The target is an ArsR family transcriptional regulator from Actinomycetes.

Target sequence: MSGSIDARDVLALFARTRPLFTALGDERRQEIVVHLLESAAPRSVGDIAAHLELSQPATSHHLKILRDAGLLTVRRKGTLRLYDLNAAAYPDLLTPMGDLITLIISCASDLGEQPNDR

Starting minibinder sequence: PEEKFERYFEIGYRATKSPLYKRELRSIRELFYFLVRAGAPKRDINFISVINRMLVKVILDAN

Predicted structure:
């Protein structure tokens, strides 16, 4: 259909993906998400802090950033706050990221589509 | 811990059987291998690995 990149489409993809780059560009926040993926269960701030070997205040700071970005949910159970993956929201978060990466790969393939001299 | 992110790049064989997000999953995998071969900073490789794992979860949850 379109063989060229439309700048408006690229700008829209950047705007839609910026929250994910901001939230997941940090190594500690990457570790939190991986930990929750591995646990397949909600985790308390204390559990996550112990896993990351971070203080609870530092861990809570990261969790707030991830929650505000829509990556995590929090639920109260008694006196505990339990964090889990907000997987129901991930299609809306990940589809533009997938589209951006697909666009990047498509552009890179075009540059390498003709092997030099072969 | 750094090995974890590379080990956590899950191909997700069950996810590859689904038609959902097939092109996106393939492109993410291609970018992952490209970044690894290029010696990209580990944080960037791990970012893609996490995106891959989250997308695999979306695909599997939809089944």
């Amino acid at each position: 259909m379109s063989g060229s990149i439309d700048a408006r489409d690229v700008l829209a993809l950047f705007a839609r993906t910026r929250p994910l780059f901001t939230a997941l560009g940090d190594e500690r926040r990457q570790e939190i998400v991986v930990h929750l993926l591995e646990s397949a269960a909600p985790r308390s701030v204390g559990d996550i802090a112990a896993h990351l070997e971070l203080s609870q205040p530092a861990t809570s700071h990261h969790l707030k950033i991830l929650r505000d970005a829509g990556l995590l949910t929090v639920r109260r159970k008694g006196t505990l706050r339990l964090y889990d993956l907000n997987a129901a929201a991930y299609p809306d978060l990940l589809t533009p990221m997938g589209d951006l990466i697909t666009l990047i790969i498509s552009c890179a393939s075009d540059l390498g589509e003709q092997p030099n001299d072969r | 811990p750094e090995e974890k992110f590379e080990r956590y790049f899950e191909i997700g064989y069950r996810a590859t059987k689904s038609p959902l997000y097939k092109r996106e999953l393939r492109s993410i995998r291609e970018l992952f291998y490209f970044l690894v071969r290029a010696g990209a900073p580990k944080r960037d490789i791990n970012f893609i690995s996490v995106i891959n794992r989250m997308l695999v979860k979306v695909i599997l949850d939809a089944n």

All structures and binding effects described here come from computation rather than measurement.

Is there any binding benefit from changing the binder's Ser27 to Leu and Phe47 to Asn? Ser27, on helix 2, touches the target's Ile101 and hydrogen-bonds to Thr102; Phe47, on helix 3, lies against the target's Phe21, Leu24 and Met97.

Yes, a predicted benefit, and this variant becomes the parent sequence, on which further substitutions are made. Leu27 meets the target's Gly98 and Ile101, while Asn47 hydrogen-bonds to the backbone of its Phe21 and Leu24. Either substitution could be responsible.

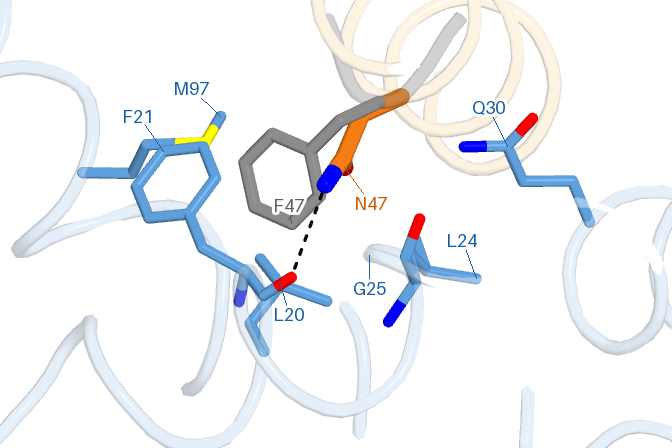
Phe47 to Asn, with the old side chain gray, the new one orange, and target residues including Phe21, Leu24 and Met97 blue. These views use one predicted model apiece and draw its polar contacts as dashes; the text goes by what most predictions agree on, which may be fewer bonds.

Could you tell me whether Arg37 to Tyr, Asn47 to Tyr, Val50 to Ser and Met54 to Phe improve the binder's affinity? Arg37 has no lasting contact. On the target, Asn47 holds the backbone, Val50 touches Leu24, Gln30 and Val33, and Met54 touches Leu71 and Tyr90.

No, predicted affinity drops sharply, and the binder cannot be placed reliably. Two new rings may crowd helix 3's binding face while serine weakens a nonpolar contact.

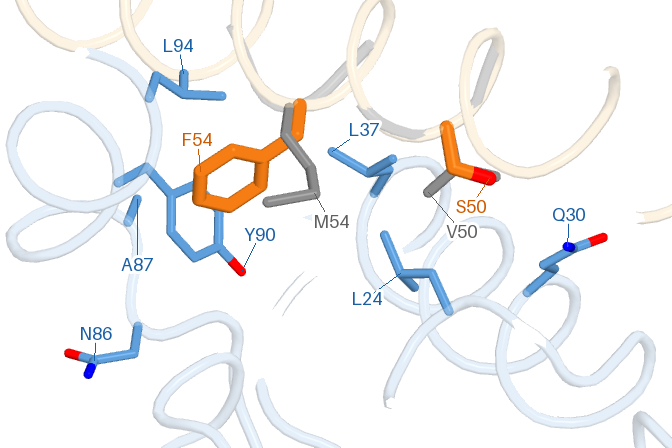
Met54 to Phe and Val50 to Ser, laid onto the earlier design's pose, near target Leu24, Gln30 and Tyr90.

True or false: with Arg23 to Asn and Arg37 to Thr, the binder holds less tightly than the parent sequence. Both sit on helix 2, where Arg23 grazes the target's Asp99 and Thr102 and Arg37 has no steady partner.

True, it is predicted to bind less tightly. Neither new residue keeps a target contact. Losing positive charge near the target's Asp99 may be the cost.

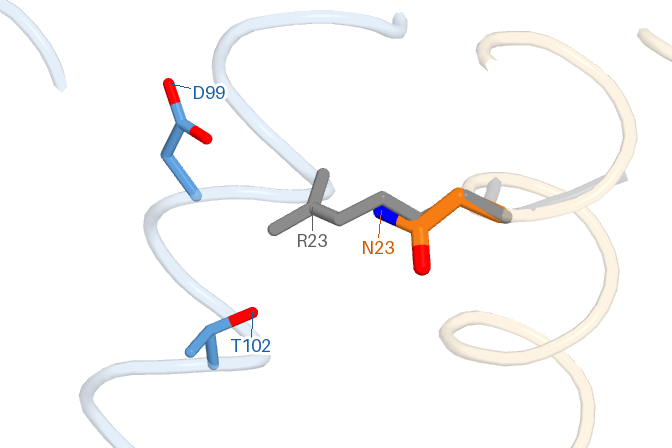
Arg23 to Asn beside target Asp99 and Thr102.

Does the binder gain anything from Arg43 to His and Ile48 to Leu, on helix 3? Arg43 hydrogen-bonds to the backbone of the target's Gly25 and, through its own backbone, to Gln30. Ile48 brushes the target's Phe21.

Nothing; the pair is a predicted liability. Leu48 still brushes Phe21, and His43 keeps the Gln30 bond but loses Gly25, probably because histidine lacks arginine's reach.

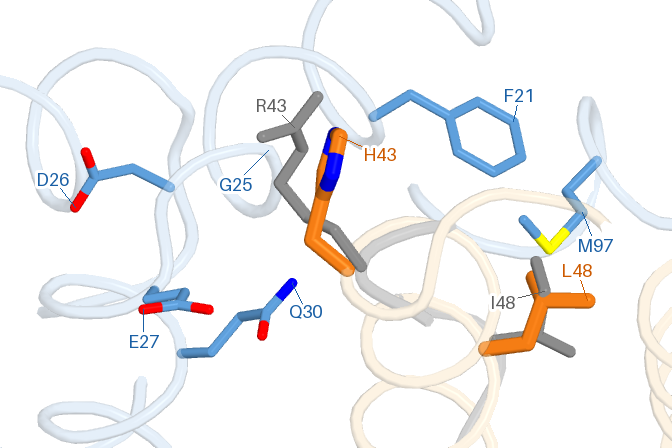
Arg43 to His and Ile48 to Leu, with target Phe21, Gly25 and Gln30.

Would you say that Ile28 to Val, Glu30 to Val, Leu31 to Arg and Arg43 to Glu improve the binder's affinity? The first three touch the target's Met97, Ile105 and Ile101 respectively, and Arg43 holds its Gly25 and Gln30.

No, computed affinity falls steeply, and no dependable bound arrangement emerges. A charge pressed against the target's nonpolar Ile101 is one plausible cause, and the charge reversal at binder position 43 is another.

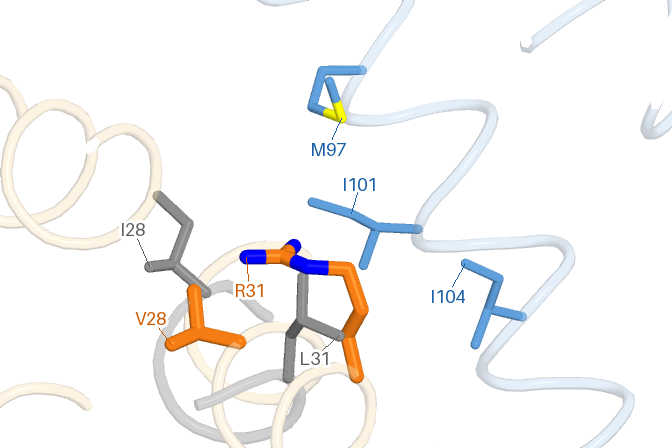
Leu31 to Arg and Ile28 to Val near target Met97, Ile101 and Ile104.

True or false: Leu31 to Met with Val58 to Met loosens the binder's hold. Leu31 rests on the target's Ile101, and Val58, late in helix 3, on its Tyr90 and Pro91.

True, and the predicted loss is large, leaving the binder's position uncertain. Both substitutions stay nonpolar, which suggests that shape matters too: long, flexible methionine may fit poorly where a branched side chain sat.

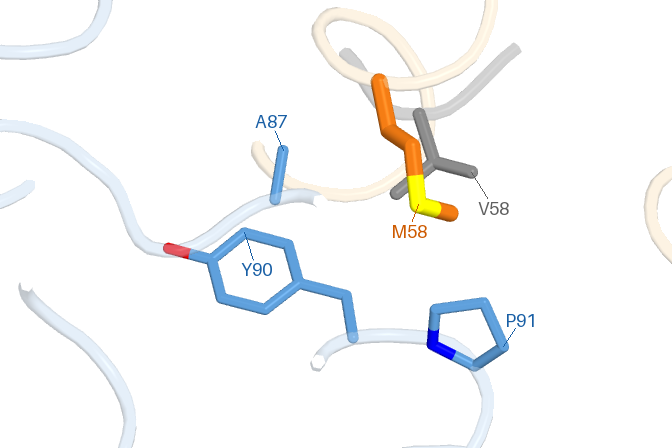
Val58 to Met beside target Ala87, Tyr90 and Pro91.

Is there any benefit from Met54 to Ile alone? This binder methionine reaches from helix 3 to the target's Leu71 and Tyr90.

None; it is a severe predicted liability. Ile54 keeps Tyr90 and touches the target's Val33, but loses Leu71. Isoleucine branches close to the backbone, so it probably cannot extend into the space that methionine's unbranched chain fills.

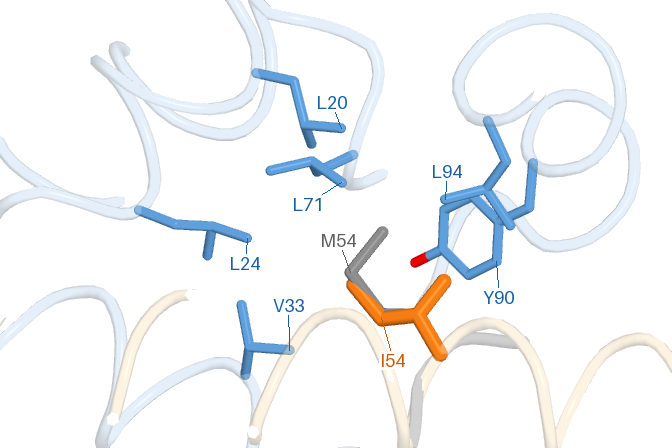
Met54 to Ile among target Val33, Leu71, Tyr90 and Leu94.

Can you tell me whether Leu27 to Asp improves affinity? The binder's Leu27 lies against the target's Gly98 and Ile101.

No, modelled affinity drops a long way. Asp27 still touches Ile101 and even hydrogen-bonds to the target's Thr102. That bond probably cannot repay the cost of stripping water from a carboxylate beside a nonpolar side chain.

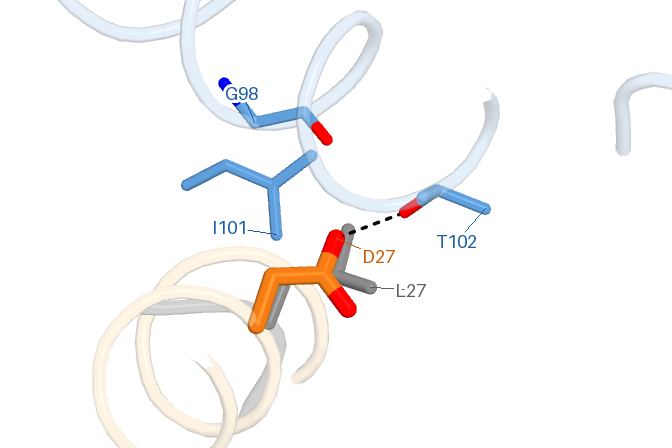
Leu27 to Asp, with target Gly98, Ile101 and Thr102.

True or false: the Arg23 to His variant binds less tightly than the parent sequence, where this binder arginine only skims the target's Asp99 and Thr102.

True, weaker binding is predicted. His23 has no lasting contact, and the binder's Ile28 loses the target's Met97. This step isolates position 23, and suggests that a long, positively charged side chain helps even when it hardly touches.

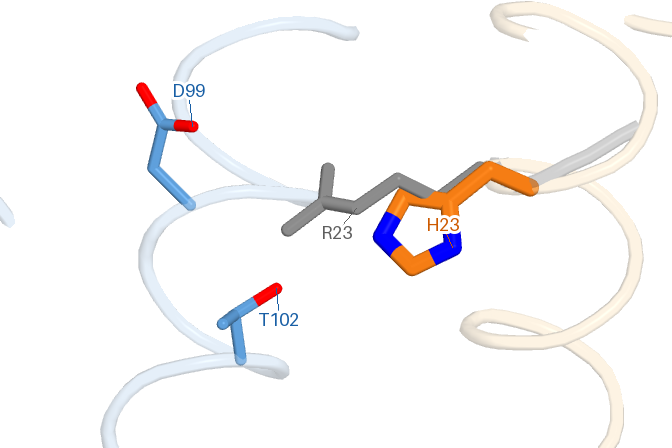
Arg23 to His near target Asp99 and Thr102.

Does binding benefit from Leu27 to Tyr with Phe34 to Val, both on the binder's helix 2? Leu27 covers the target's Gly98 and Ile101, while Phe34 just reaches its Ala108.

No, the pair is a major predicted liability. Tyr27 keeps only Gly98 and Val34 has no steady contact, although the binder's Asn47 and Ile48 settle against the target's Phe21. The tyrosine ring may be too bulky to sit against Ile101, but Val34 could share the blame.

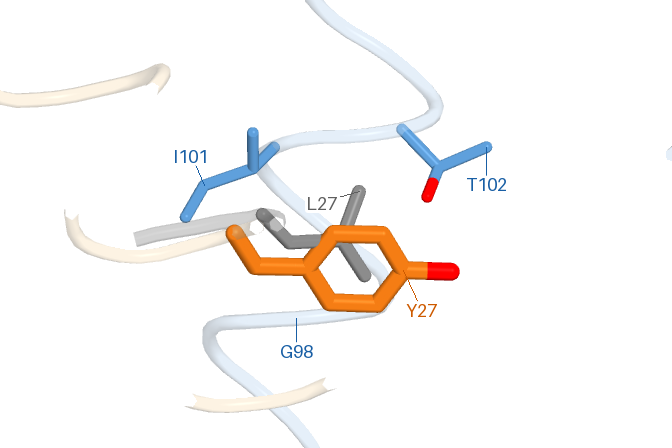
Leu27 to Tyr beside target Gly98, Ile101 and Thr102.

Would you tell me whether Asn47 to Met improves affinity? The binder's Asn47 hydrogen-bonds to the backbone of the target's Phe21 and Leu24.

Yes, predicted affinity improves, and this becomes the parent sequence. Met47 gives up those bonds and nestles against both residues. The binder's Met54 gains the target's Leu24 and Val33, while the binder's Val50 loses Leu24 and its Ile51 loses Phe21. This patch seems to reward nonpolar contact more than hydrogen bonds that must compete with water.

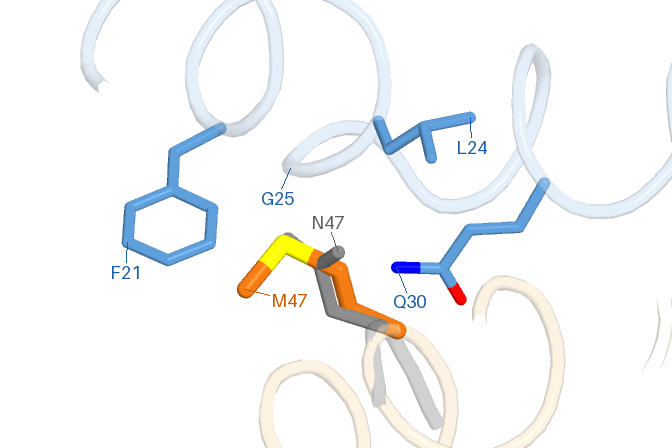
Asn47 to Met, with target Phe21, Leu24, Gly25 and Gln30.

True or false: Glu24 to His, Leu27 to Ser, Met47 to Phe and Arg53 to Gln together weaken the binder's hold. On the target, Glu24 grazes Leu94, Thr95 and Gly98; Leu27 touches Gly98 and Ile101; Met47 touches Phe21 and Leu24; and Arg53 forms a salt bridge with Glu38.

False; the variant is predicted to bind more tightly and becomes the parent sequence. His24 lies against the target's Thr95 and Gly98 and hydrogen-bonds to its Asp99. Ser27 and Phe47 restore the starting residues and their contacts. Gln53 gives up the salt bridge, but the binder's Lys4 now pairs with Glu38. Replacing an acid near Asp99 with a hydrogen-bond partner is a likely help, though this step does not isolate it.

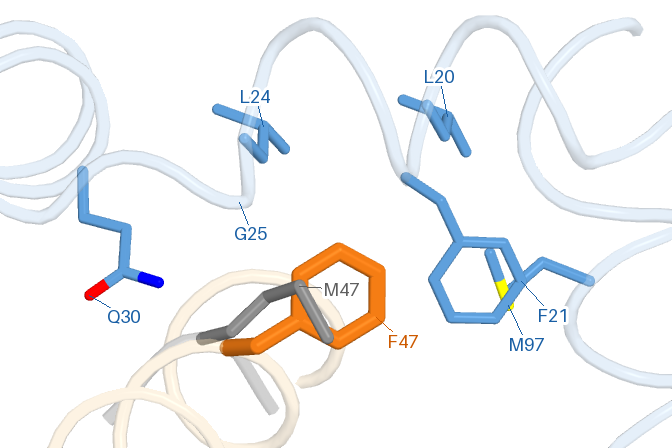
Met47 to Phe among target Phe21, Leu24 and Met97.

Is anything gained by changing the binder's Ser27 to Glu and Arg43 to Ile? Ser27 touches the target's Ile101 and hydrogen-bonds to Thr102, while Arg43 meets the target's Gly25 and Gln30.

Nothing; predicted binding is far weaker, with no trustworthy placement of the binder. Glutamate may suffer as aspartate did at position 27, though losing Arg43 could also matter.

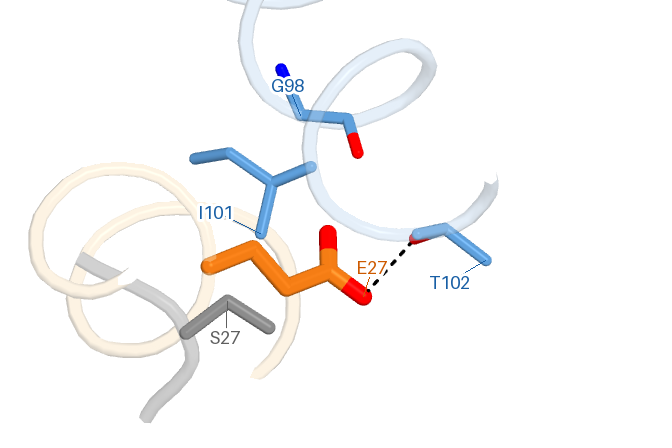
Ser27 to Glu near target Gly98, Ile101 and Thr102.

Can you say whether Tyr8 to Ile, Arg23 to Lys, Ile28 to Val and Glu30 to Asp improve the binder's affinity? Tyr8, on helix 1, brushes the target's Glu38; the others touch its Thr102, Ile101 and Ile105 respectively.

No, predicted affinity is about steady, and the parent sequence stays. Ile8 has no lasting contact, but the three conservative replacements keep their partners, which may explain the tolerance. Elsewhere, the binder's Gln53 gains target Leu37 and its Met54 loses target Val33.

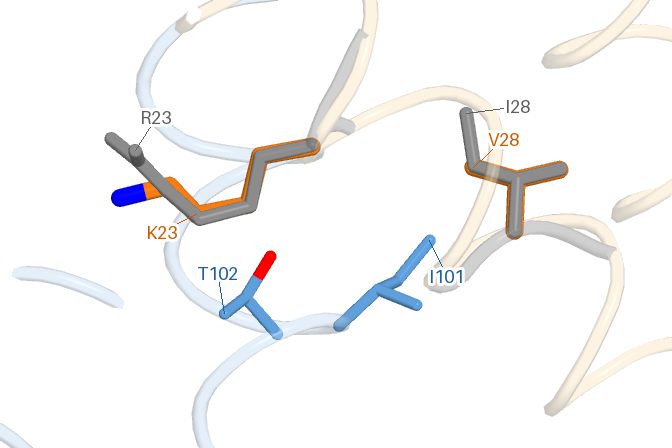
Arg23 to Lys and Ile28 to Val, with target Ile101 and Thr102.

True or false: the Glu30 to Ser variant binds less tightly than the parent sequence, where this binder glutamate leans on the target's Ile105.

False; computed binding is roughly equal, and the substitution is not carried forward. Ser30 still touches Ile105, so neither glutamate's length nor its charge appears necessary.

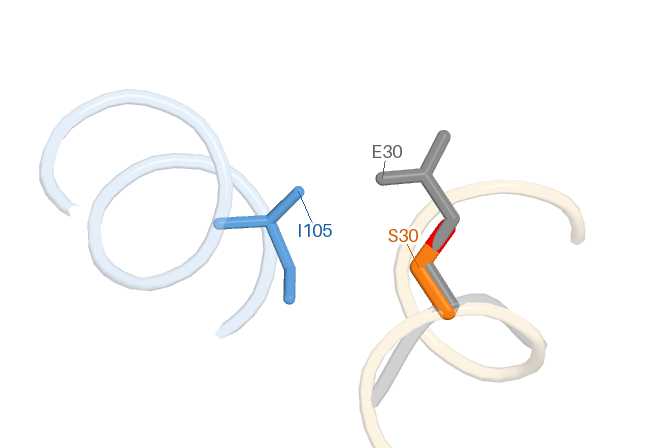
Glu30 to Ser beside target Ile105.

Is there any benefit from the binder substitutions Leu20 to Tyr, Phe47 to His, Ile51 to Leu and Leu55 to Ile? The binder's Leu20 skims the target's Thr95 and Asp99. Phe47 covers the target's Phe21, Leu24 and Met97, Ile51 its Leu20, Leu94 and Met97, and Leu55 its Leu94.

None; the set is a large predicted liability, and the binder shifts position. His47 keeps only Phe21, Leu51 scarcely reaches Met97, and Tyr20 and Ile55 have no steady contact. Erosion of helix 3's nonpolar fit is the likely cause.

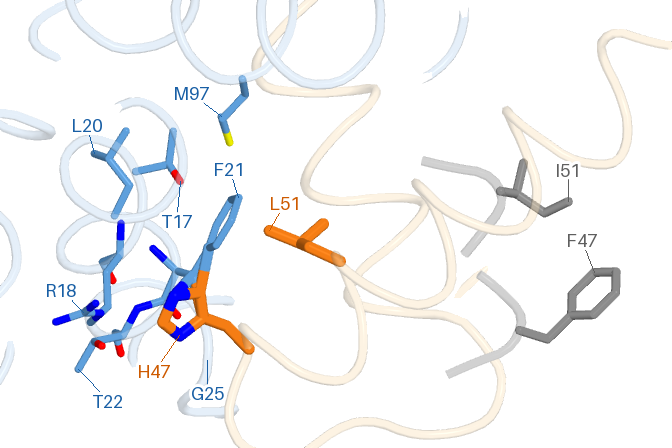
Phe47 to His and Ile51 to Leu, with the old binder laid onto the new pose, near target Leu20, Phe21 and Met97.

The best design overall comes from the step that introduced His24: PEEKFERYFEIGYRATKSPLYKRHLRSIRELFYFLVRAGAPKRDINFISVINQMLVKVILDAN

It is predicted to bind far better than the start, with a confidently modelled interface. Because positions 27 and 47 reverted, that gain belongs jointly to Glu24 to His and Arg53 to Gln.

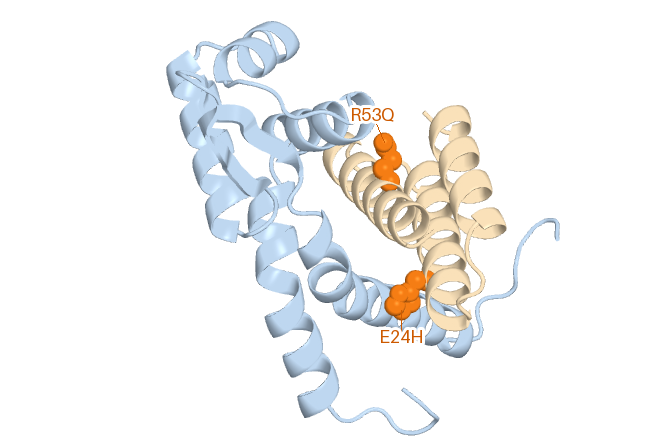
The whole final complex, with the target pale blue, the binder pale orange, and side chains that differ from the start as orange spheres.

What, then, does this target want? The predictions favor a largely nonpolar face on binder helix 3, where Phe47, Val50, Ile51, Met54, Leu55 and Val58 cover the target's surface from Phe21 and Leu24 to Tyr90 and Leu94. Methionine also serves at binder position 47, and does much better than isoleucine at 54. Arg43 is worth keeping, although it is never replaced alone.

On binder helix 2, they favor arginine or lysine at 23, histidine at 24 facing the target's Asp99, serine or leucine at 27, and branched nonpolar residues at 28 and 31 against the target's Ile101; position 30 tolerates smaller polar residues. They argue against aspartate at 27 and, less certainly because the substitutions came in groups, against glutamate or tyrosine there, a charge at 31, and polar rings at 47.